# Nanobody mutations at the surface of an Enterobacterales DsrE family protein

Target, a DsrE family protein: MKVVFHVSESTHCIPAFNSATNLLKARNGKYTDIHIVFTGSAISTLIADSDESPNWETLQQANVILLACENAMRANSITLDRLLMGVSSVTAGILALVEHQQEGYFYIKP

Starting nanobody (VHH): EVQLVESGGGLVQPGGSLTLSCAASGFTISDYDSAWYRQAPGKKRELVAGISTGGRPMYMDSVKGRFTISRDNAKNSVYLQMNSLRAEDTAVYYCATNDKRRRYYRSLDDYFDLWGQGTLVTVSS

Predicted complex (target, then binder):
């Protein structure tokens, strides 16, 4: 099962964390490939010292892939060195979301 | 020429401690995320701990409270302090790095693309 979450606002981060956690629990060890694309104001939650960073680290331990939109990073003056370990960037979040869906990822916007 | 060299592995009794070192040459290690992985015989390589370019550590649940990752920018090195060692910690330990600018990866293991040769840690009574 392949799922891509789109998190565009910091207020959506707790719902996204809960949804990803609940999906992993419901799958009970079955193959579950979860990617999260961060756009808009949500990009600031990926800063290593953010209040939300422990939740993202918990998901990374479960092999959830976190992707930062470069356009959102520029809009918020955030450089890659500010982000949590293991966060990759994508050129444009909307393009990454379309490409994931073309590869069979189900789109979820929590 | 870029490389990572691990050292500090050895034989230790359960409950003992070891410090692993990872020396980087040919590049500045603080520009990259760094991680320690381990591979026990017959098992997949697994993440143990990581440290971001900004210096924030991350630990797998199995080692939290026992292991500490650190980086010394002046020595261009990353360390893993391992305390309260258990038999299940026996493995070859690898140091790894990656640039956060990597655009796409399918797993955290694929995120890291420069690896050392490994150092063996054996925990045995």
């Amino acid at each position: 099962m392949k799922v891509v979450f789109h998190v565009s606002e910091s207020t959506h981060c707790i719902p996204a964390f809960n949804s990803a956690t609940n999906l992993l629990k419901a799958r009970n060890g079955k193959y579950t490939d979860i990617h999260i694309v961060f756009t808009g104001s949500a990009i600031s939650t990926l800063i290593a010292d953010s209040d939300e960073s422990p939740n993202w680290e918990t998901l990374q331990q479960a092999n959830v892939i976190l992707l930062a939109c470069e356009n959102a990073m520029r809009a918020n003056s955030i450089t890659l060195d500010r982000l949590l370990m293991g966060v990759s960037s994508v050129t444009a979040g909307i393009l990454a979301l379309v490409e994931h869906q073309q590869e069979g990822y189900f789109y979820i916007k929590p | 020429e870029v490389q990572l060299v691990e050292s500090g592995g050895g034989l230790v009794q359960p409950g003992g401690s070891l410090t692993l070192s990872c020396a980087a040459s040919g590049f500045t290690i603080s520009d990259y995320d760094s991680a320690w992985y381990r591979q026990a015989p017959g098992k997949k390589r697994e993440l143990v701990a990581g440290i971001s370019t900004g210096g924030r550590p991350m630990y797998m649940d199995s080692v939290k409270g026992r292991f500490t990752i650190s980086r010394d920018n002046a020595k261009n090195s990353v360390y893993l302090q391992m305390n309260s060692l258990r038999a299940e910690d026996t493995a070859v330990y690898y140091c790894a790095t990656n640039d956060k600018r990597r655009r796409y990866y399918r797993s955290l293991d694929d995120y890291f693309d420069l690896w050392g040769q490994g150092t063996l840690v054996t925990v045995s009574s």

The site centred on the target loop from Leu83 to Val87 and the helices and strands around it. Binder Asp33, Ser52 and Phe112 gathered around target Met85, CDR2 reached the acidic target residues Asp49, Glu57 and Asp81, and CDR3 extended across target Ile65 and Ser88 to Glu103. Residues are numbered sequentially along each chain, not by an antibody scheme.

All structures and binding effects here are computed estimates that experiments would have to confirm. Each candidate was built from, and compared with, the best design so far, called the reference.

## The Met85 loop and the acidic patch of the target

The first candidate carried Tyr111→Asn in CDR3, and its predicted affinity was about the same as that of the starting design. The tyrosine had rested on target Gly86, whereas the asparagine met Ile65 in a shifted pose. Binder Asn98 and Lys100 gained hydrogen bonds while Thr53, Tyr59 and Tyr104 lost contacts, changes that may have cancelled out. The tyrosine was kept.

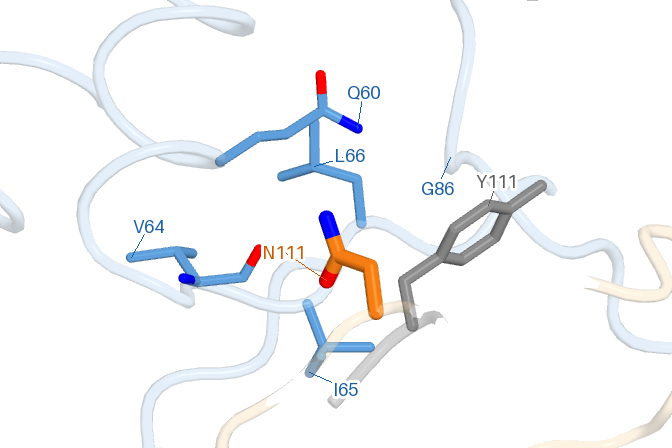
Tyr111→Asn near target Ile65 and Gly86, with the old binder laid onto the new pose, the old side chain gray, the new one orange and target residues blue. In every panel, a dashed line is a polar contact in that particular model; the text counts only contacts that most of the models share.

With Ser52→Glu and Arg56→Gln in CDR2 and Lys100→Gln in CDR3, computed binding went down sharply. No reliable complex emerged. In the reference, Arg56 formed salt bridges with target Asp49 and Glu57, and Lys100 hydrogen-bonded to the target backbone at Leu80, Leu83 and Leu84. Removing positive charges and adding a negative one probably suited this acidic surface poorly, though no single mutation could be blamed.

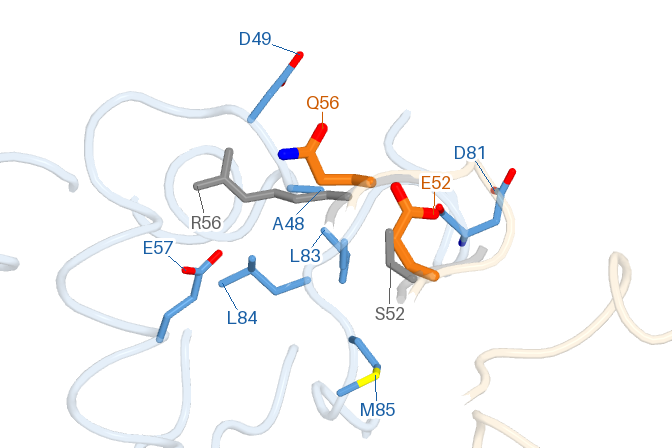
Arg56→Gln and Ser52→Glu with target Asp49, Glu57, Asp81 and Met85.

Met58→Trp in CDR2 left computed binding essentially unchanged. The larger ring touched target Glu57 as well as Gln61, but binder Tyr59 and Met60 lost their own contacts with Gln61. The extra bulk seemed only to redistribute contact, and methionine stayed.

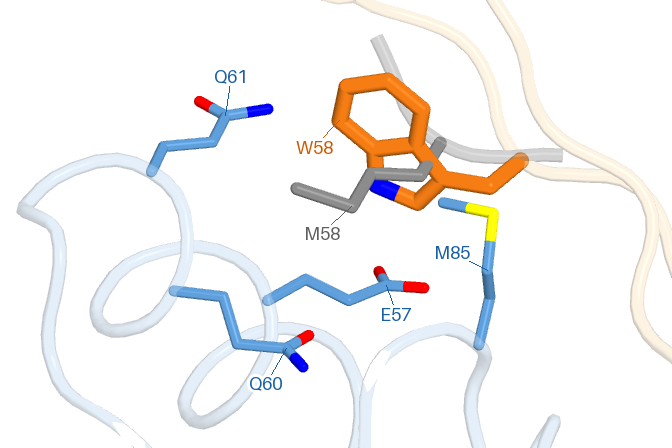
Met58→Trp beside target Glu57, Gln60, Gln61 and Met85.

Asp33→Leu in CDR1 was predicted to diminish binding greatly. The aspartate had lain against target Met85 and hydrogen-bonded to the backbone of Gly86, and the mutant could not be placed with confidence. Leucine is similar in shape but has no polar group, which suggested that greasy contact with the methionine was not enough here.

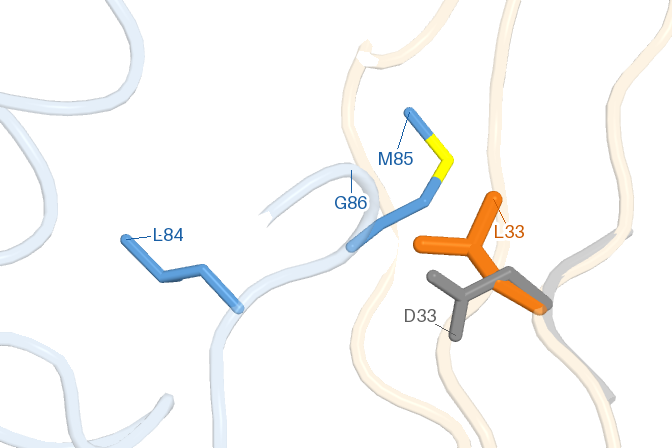
Asp33→Leu laid onto the earlier design's pose, near target Leu84, Met85 and Gly86.

## Target Asp81, Met85 and the neighbouring strands

A candidate combining Asp31→Thr in CDR1, Gly54→Ala in CDR2 and Tyr104→Pro in CDR3 had higher predicted affinity and became the reference. Where Gly54 had only grazed target Asp81, Ala54 made a backbone-to-backbone hydrogen bond with it and leaned on target Arg82. Binder position 104 gave up its contact with target His35, and position 31 had no lasting contact before or after. Alanine and proline both restrict backbone motion and may have steadied their loops, but the individual contributions were not separated.

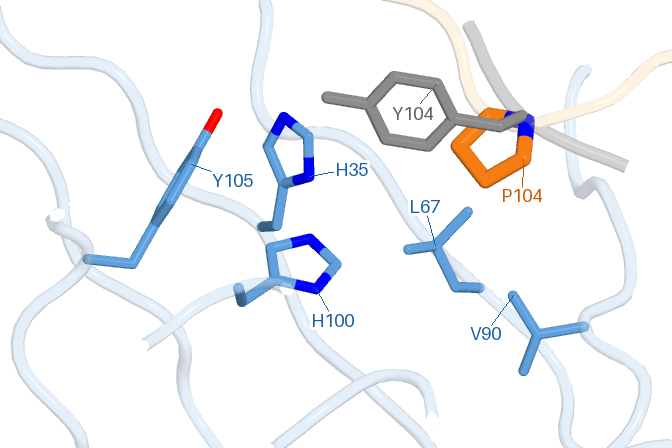
Tyr104→Pro with target His35, Leu67 and Val90.

Ser34→Thr in CDR1 made no appreciable difference to computed binding and was not adopted. Either residue only brushed target Met85, so the added methyl group found no new partner.

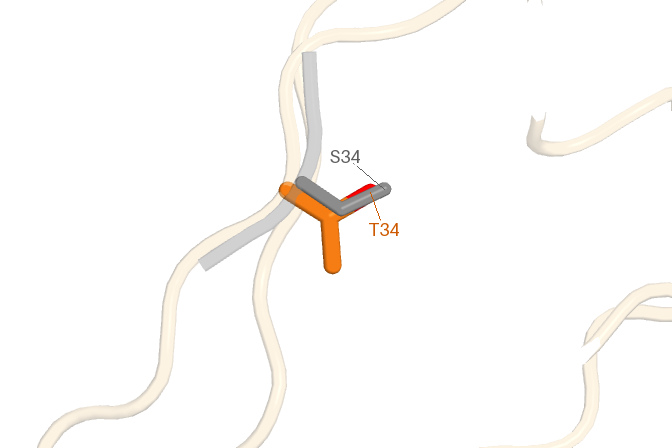
Ser34→Thr, with no target residue close enough to be drawn.

When Asp33→Lys in CDR1 was combined with Arg103→Lys and Ser107→Arg in CDR3, predicted affinity was far lower. The candidate had no dependable placement on the target. Binder Arg103 and Ser107 had made only glancing contacts, while Asp33 sat against target Met85. Given the earlier leucine result, losing the aspartate was a plausible cause, although the other mutations may have contributed.

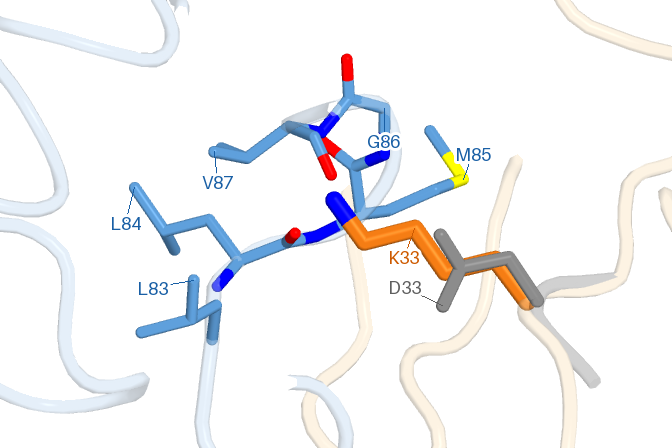
Asp33→Lys laid onto the earlier design's pose, beside the target loop from Leu83 to Val87.

Tyr105→His in the binder's CDR3 was predicted to boost binding, and it was carried forward. In the reference, the tyrosine only skimmed target His35 and Ile65. Histidine settled against Ile65 and hydrogen-bonded to target Ser88. Its smaller ring, with nitrogens able to donate or accept a hydrogen bond, probably fitted this partly greasy, partly polar spot better.

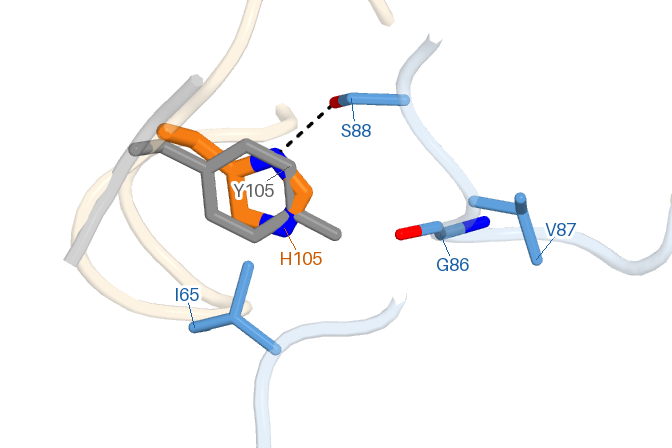
Binder Tyr105→His with target Ile65, Gly86, Val87 and Ser88.

Ser34→Thr was tried again on the new reference, and computed binding went down, so serine remained. Both side chains again made only marginal contact with target Met85. The contacts did not explain why a previously neutral mutation was now unfavourable.

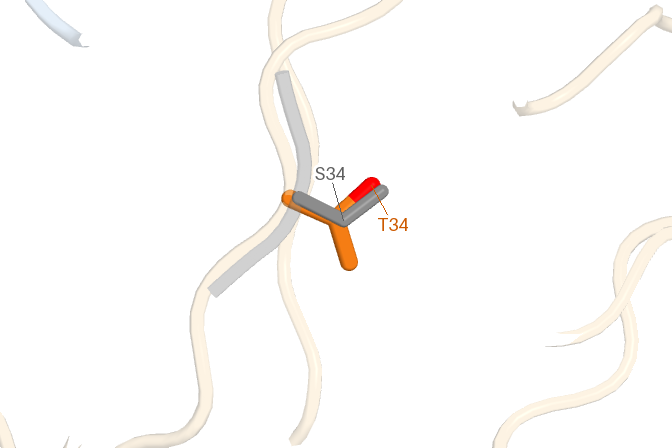
Ser34→Thr in the binder, with no target residue near enough to show.

## CDR3 along the target strands

With Pro104→Ser, computed binding went down steeply. The proline had lightly touched target Leu67, Ser88, Ser89 and Val90, whereas serine held no persistent contact. A new salt bridge from binder Arg103 to target Glu70 did not make up the difference. So large an effect from such light contacts suggested that proline mattered by shaping CDR3.

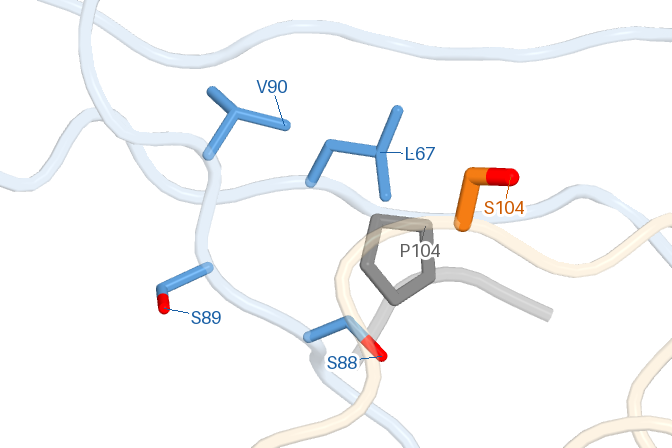
Pro104→Ser near target Leu67, Ser88, Ser89 and Val90.

Predicted affinity was higher with Asp109→Glu in CDR3, and this candidate became the reference. The mutation kept the negative charge and lengthened the side chain by one carbon. Neither residue consistently touched the target, so the contacts left the gain unexplained.

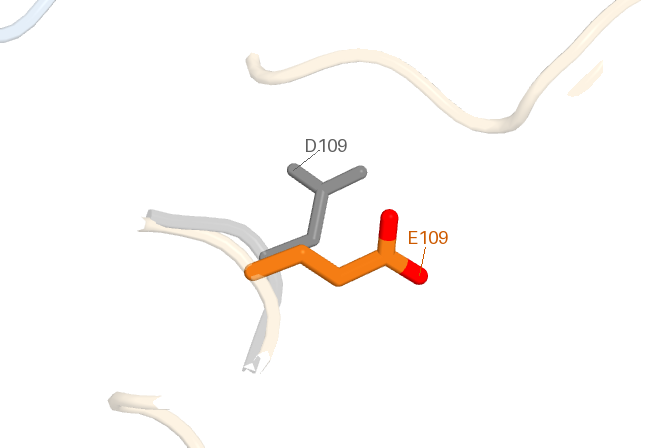
Asp109→Glu, with no target residue within drawing distance.

Next door, Leu108→Phe was predicted to diminish binding and was dropped. Leucine had sat loosely near target Gln60, Asn63, Ile65 and Gly86. Phenylalanine pressed against Gln60, Met85 and Gly86, and its backbone hydrogen-bonded to Asn63, while binder Met58 also reached target Met85. The closer contact did not account for the loss, though the rigid ring may have carried a cost in crowding.

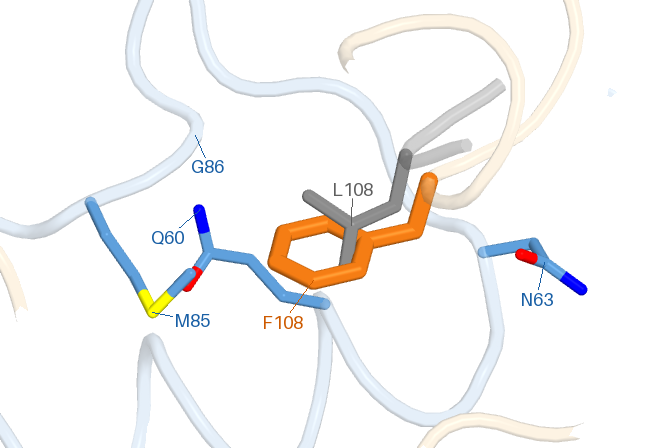
Leu108→Phe among target Gln60, Asn63, Met85 and Gly86.

## CDR2 at target Asp49 and Glu57

Computed binding held about level with Met58→Asn, and the reference stood. Methionine had spanned target Glu57 and Gln61, while the shorter asparagine reached only Glu57. Binder Met60 also lost Gln61, but binder Arg56 and Tyr111 gained contact with target Ser53 and Met85, respectively. Together with the tryptophan result, this pointed to a tolerant position.

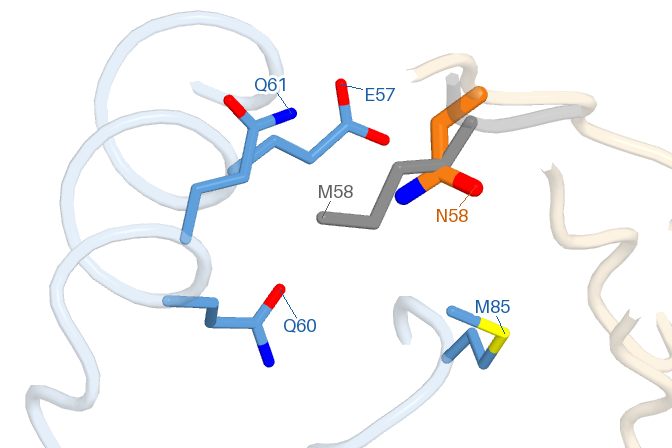
Met58→Asn beside target Glu57, Gln60, Gln61 and Met85.

The CDR2 mutations Thr53→His, Arg56→Lys and Pro57→Leu together gave much lower predicted affinity. His53 stayed against target Asp81 and added a hydrogen bond to its backbone. Lys56 kept the salt bridge to target Glu57 and hydrogen-bonded to Ala48 and Ser53, but lost the bridge to Asp49. Leu57 had no stable contact, and binder Met58 and Met60 both left target Gln61. Arginine's broad charged group may span the acidic residues better than lysine's compact tip, though removing the proline could also have loosened the loop.

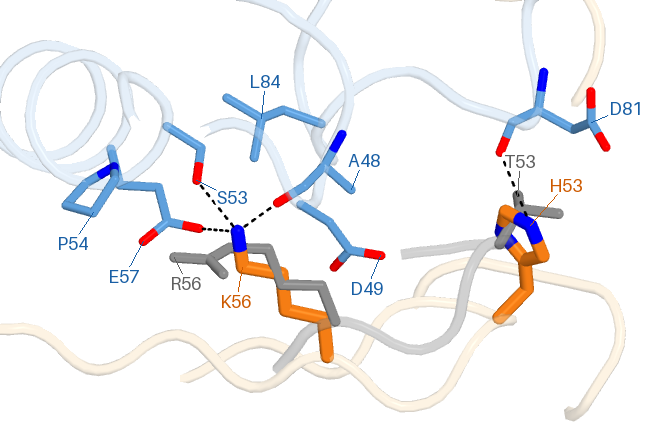
Arg56→Lys and Thr53→His with target Ala48, Asp49, Ser53, Glu57 and Asp81.

## CDR3 at target Glu103 and the loop backbone

Arg106→Tyr in CDR3 sent computed binding far down. The arginine had formed a salt bridge with target Glu103 and a hydrogen bond with target Tyr105. The new ring lay against target His35 and His100 instead, apparently a poor exchange for the charge pairing.

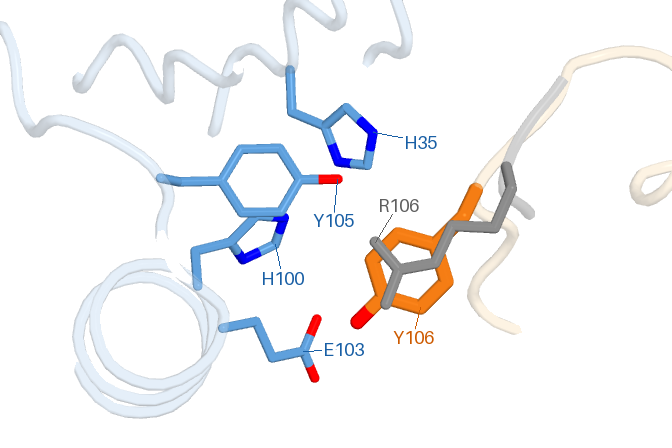
Arg106→Tyr with target His35, His100, Glu103 and Tyr105.

Tyr111→Arg was predicted to diminish binding severely. The tyrosine had covered target Gly86, and no trustworthy arrangement was found for the mutant. Since asparagine had been tolerated here in the starting design, arginine's length or positive charge seemed a likelier problem than loss of the ring alone.

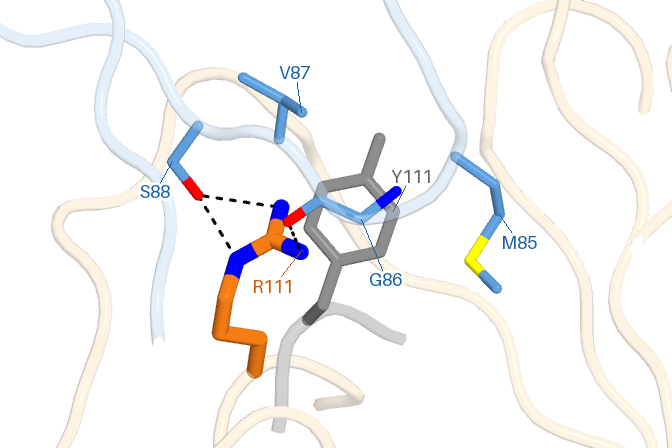
Tyr111→Arg near target Met85, Gly86, Val87 and Ser88.

For the candidate with Arg56→Tyr in CDR2 plus Arg102→Asp and Arg106→Ser in CDR3, predicted affinity was far lower. Arg102 had hydrogen-bonded to the target backbone at Leu80, Leu84 and Val87, much as Lys100 had engaged that loop at the start. Aspartate cannot donate such bonds through its charged side chain, and it merely rested on target Ser89. Tyr56 and Ser106 gave up the salt bridges to target Asp49, Glu57 and Glu103. Hydrogen bonds regained by binder Asp33 and Thr53 did not compensate, and the loss could not be divided among the mutations.

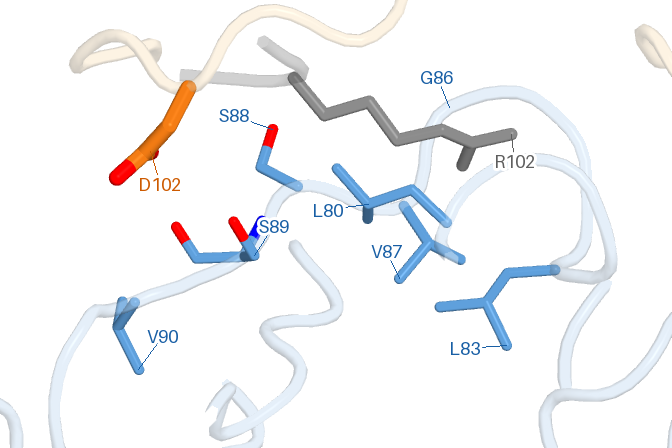
Arg102→Asp with target Leu80, Val87, Ser88 and Ser89.

## The whole interface

The best design was the reference established by Asp109→Glu, which also carried Asp31→Thr, Gly54→Ala, Tyr104→Pro and Tyr105→His. Its predicted affinity was far higher than that of the starting nanobody, and its interface was modelled with confidence.

Final nanobody: EVQLVESGGGLVQPGGSLTLSCAASGFTISTYDSAWYRQAPGKKRELVAGISTAGRPMYMDSVKGRFTISRDNAKNSVYLQMNSLRAEDTAVYYCATNDKRRRPHRSLEDYFDLWGQGTLVTVSS

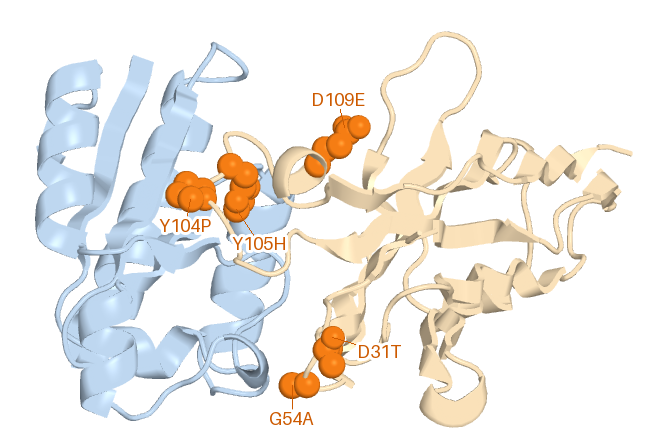
The whole final complex, with the target pale blue, the binder pale orange and side chains that differ from the start as orange spheres.

The predictions favoured a binder that surrounded target Met85 with Asp33, Ser52 and Phe112 and offered arginines to the polar surface nearby. Binder Arg56 paired with target Asp49 and Glu57, Arg106 paired with target Glu103, and Arg102 donated hydrogen bonds to the target backbone. Of these arginines, only Arg106 was tested alone. Along the target strands, the preferred binder residues were a rigid proline at 104 and a compact, hydrogen-bonding histidine at 105. Glutamate was favoured at 109 for no evident reason, and alanine at 54 only as part of a combination.

Binder position 58 accepted both larger and more polar side chains without benefit. The predictions argued against stripping positive charge from the contacting arginines, replacing Asp33 or Pro104, and placing arginine at 111, phenylalanine at 108 or, alongside His105, threonine at 34. Added contact alone was a poor guide to computed binding, which appeared to depend more on matched charges, well-placed hydrogen bonds and loop shape.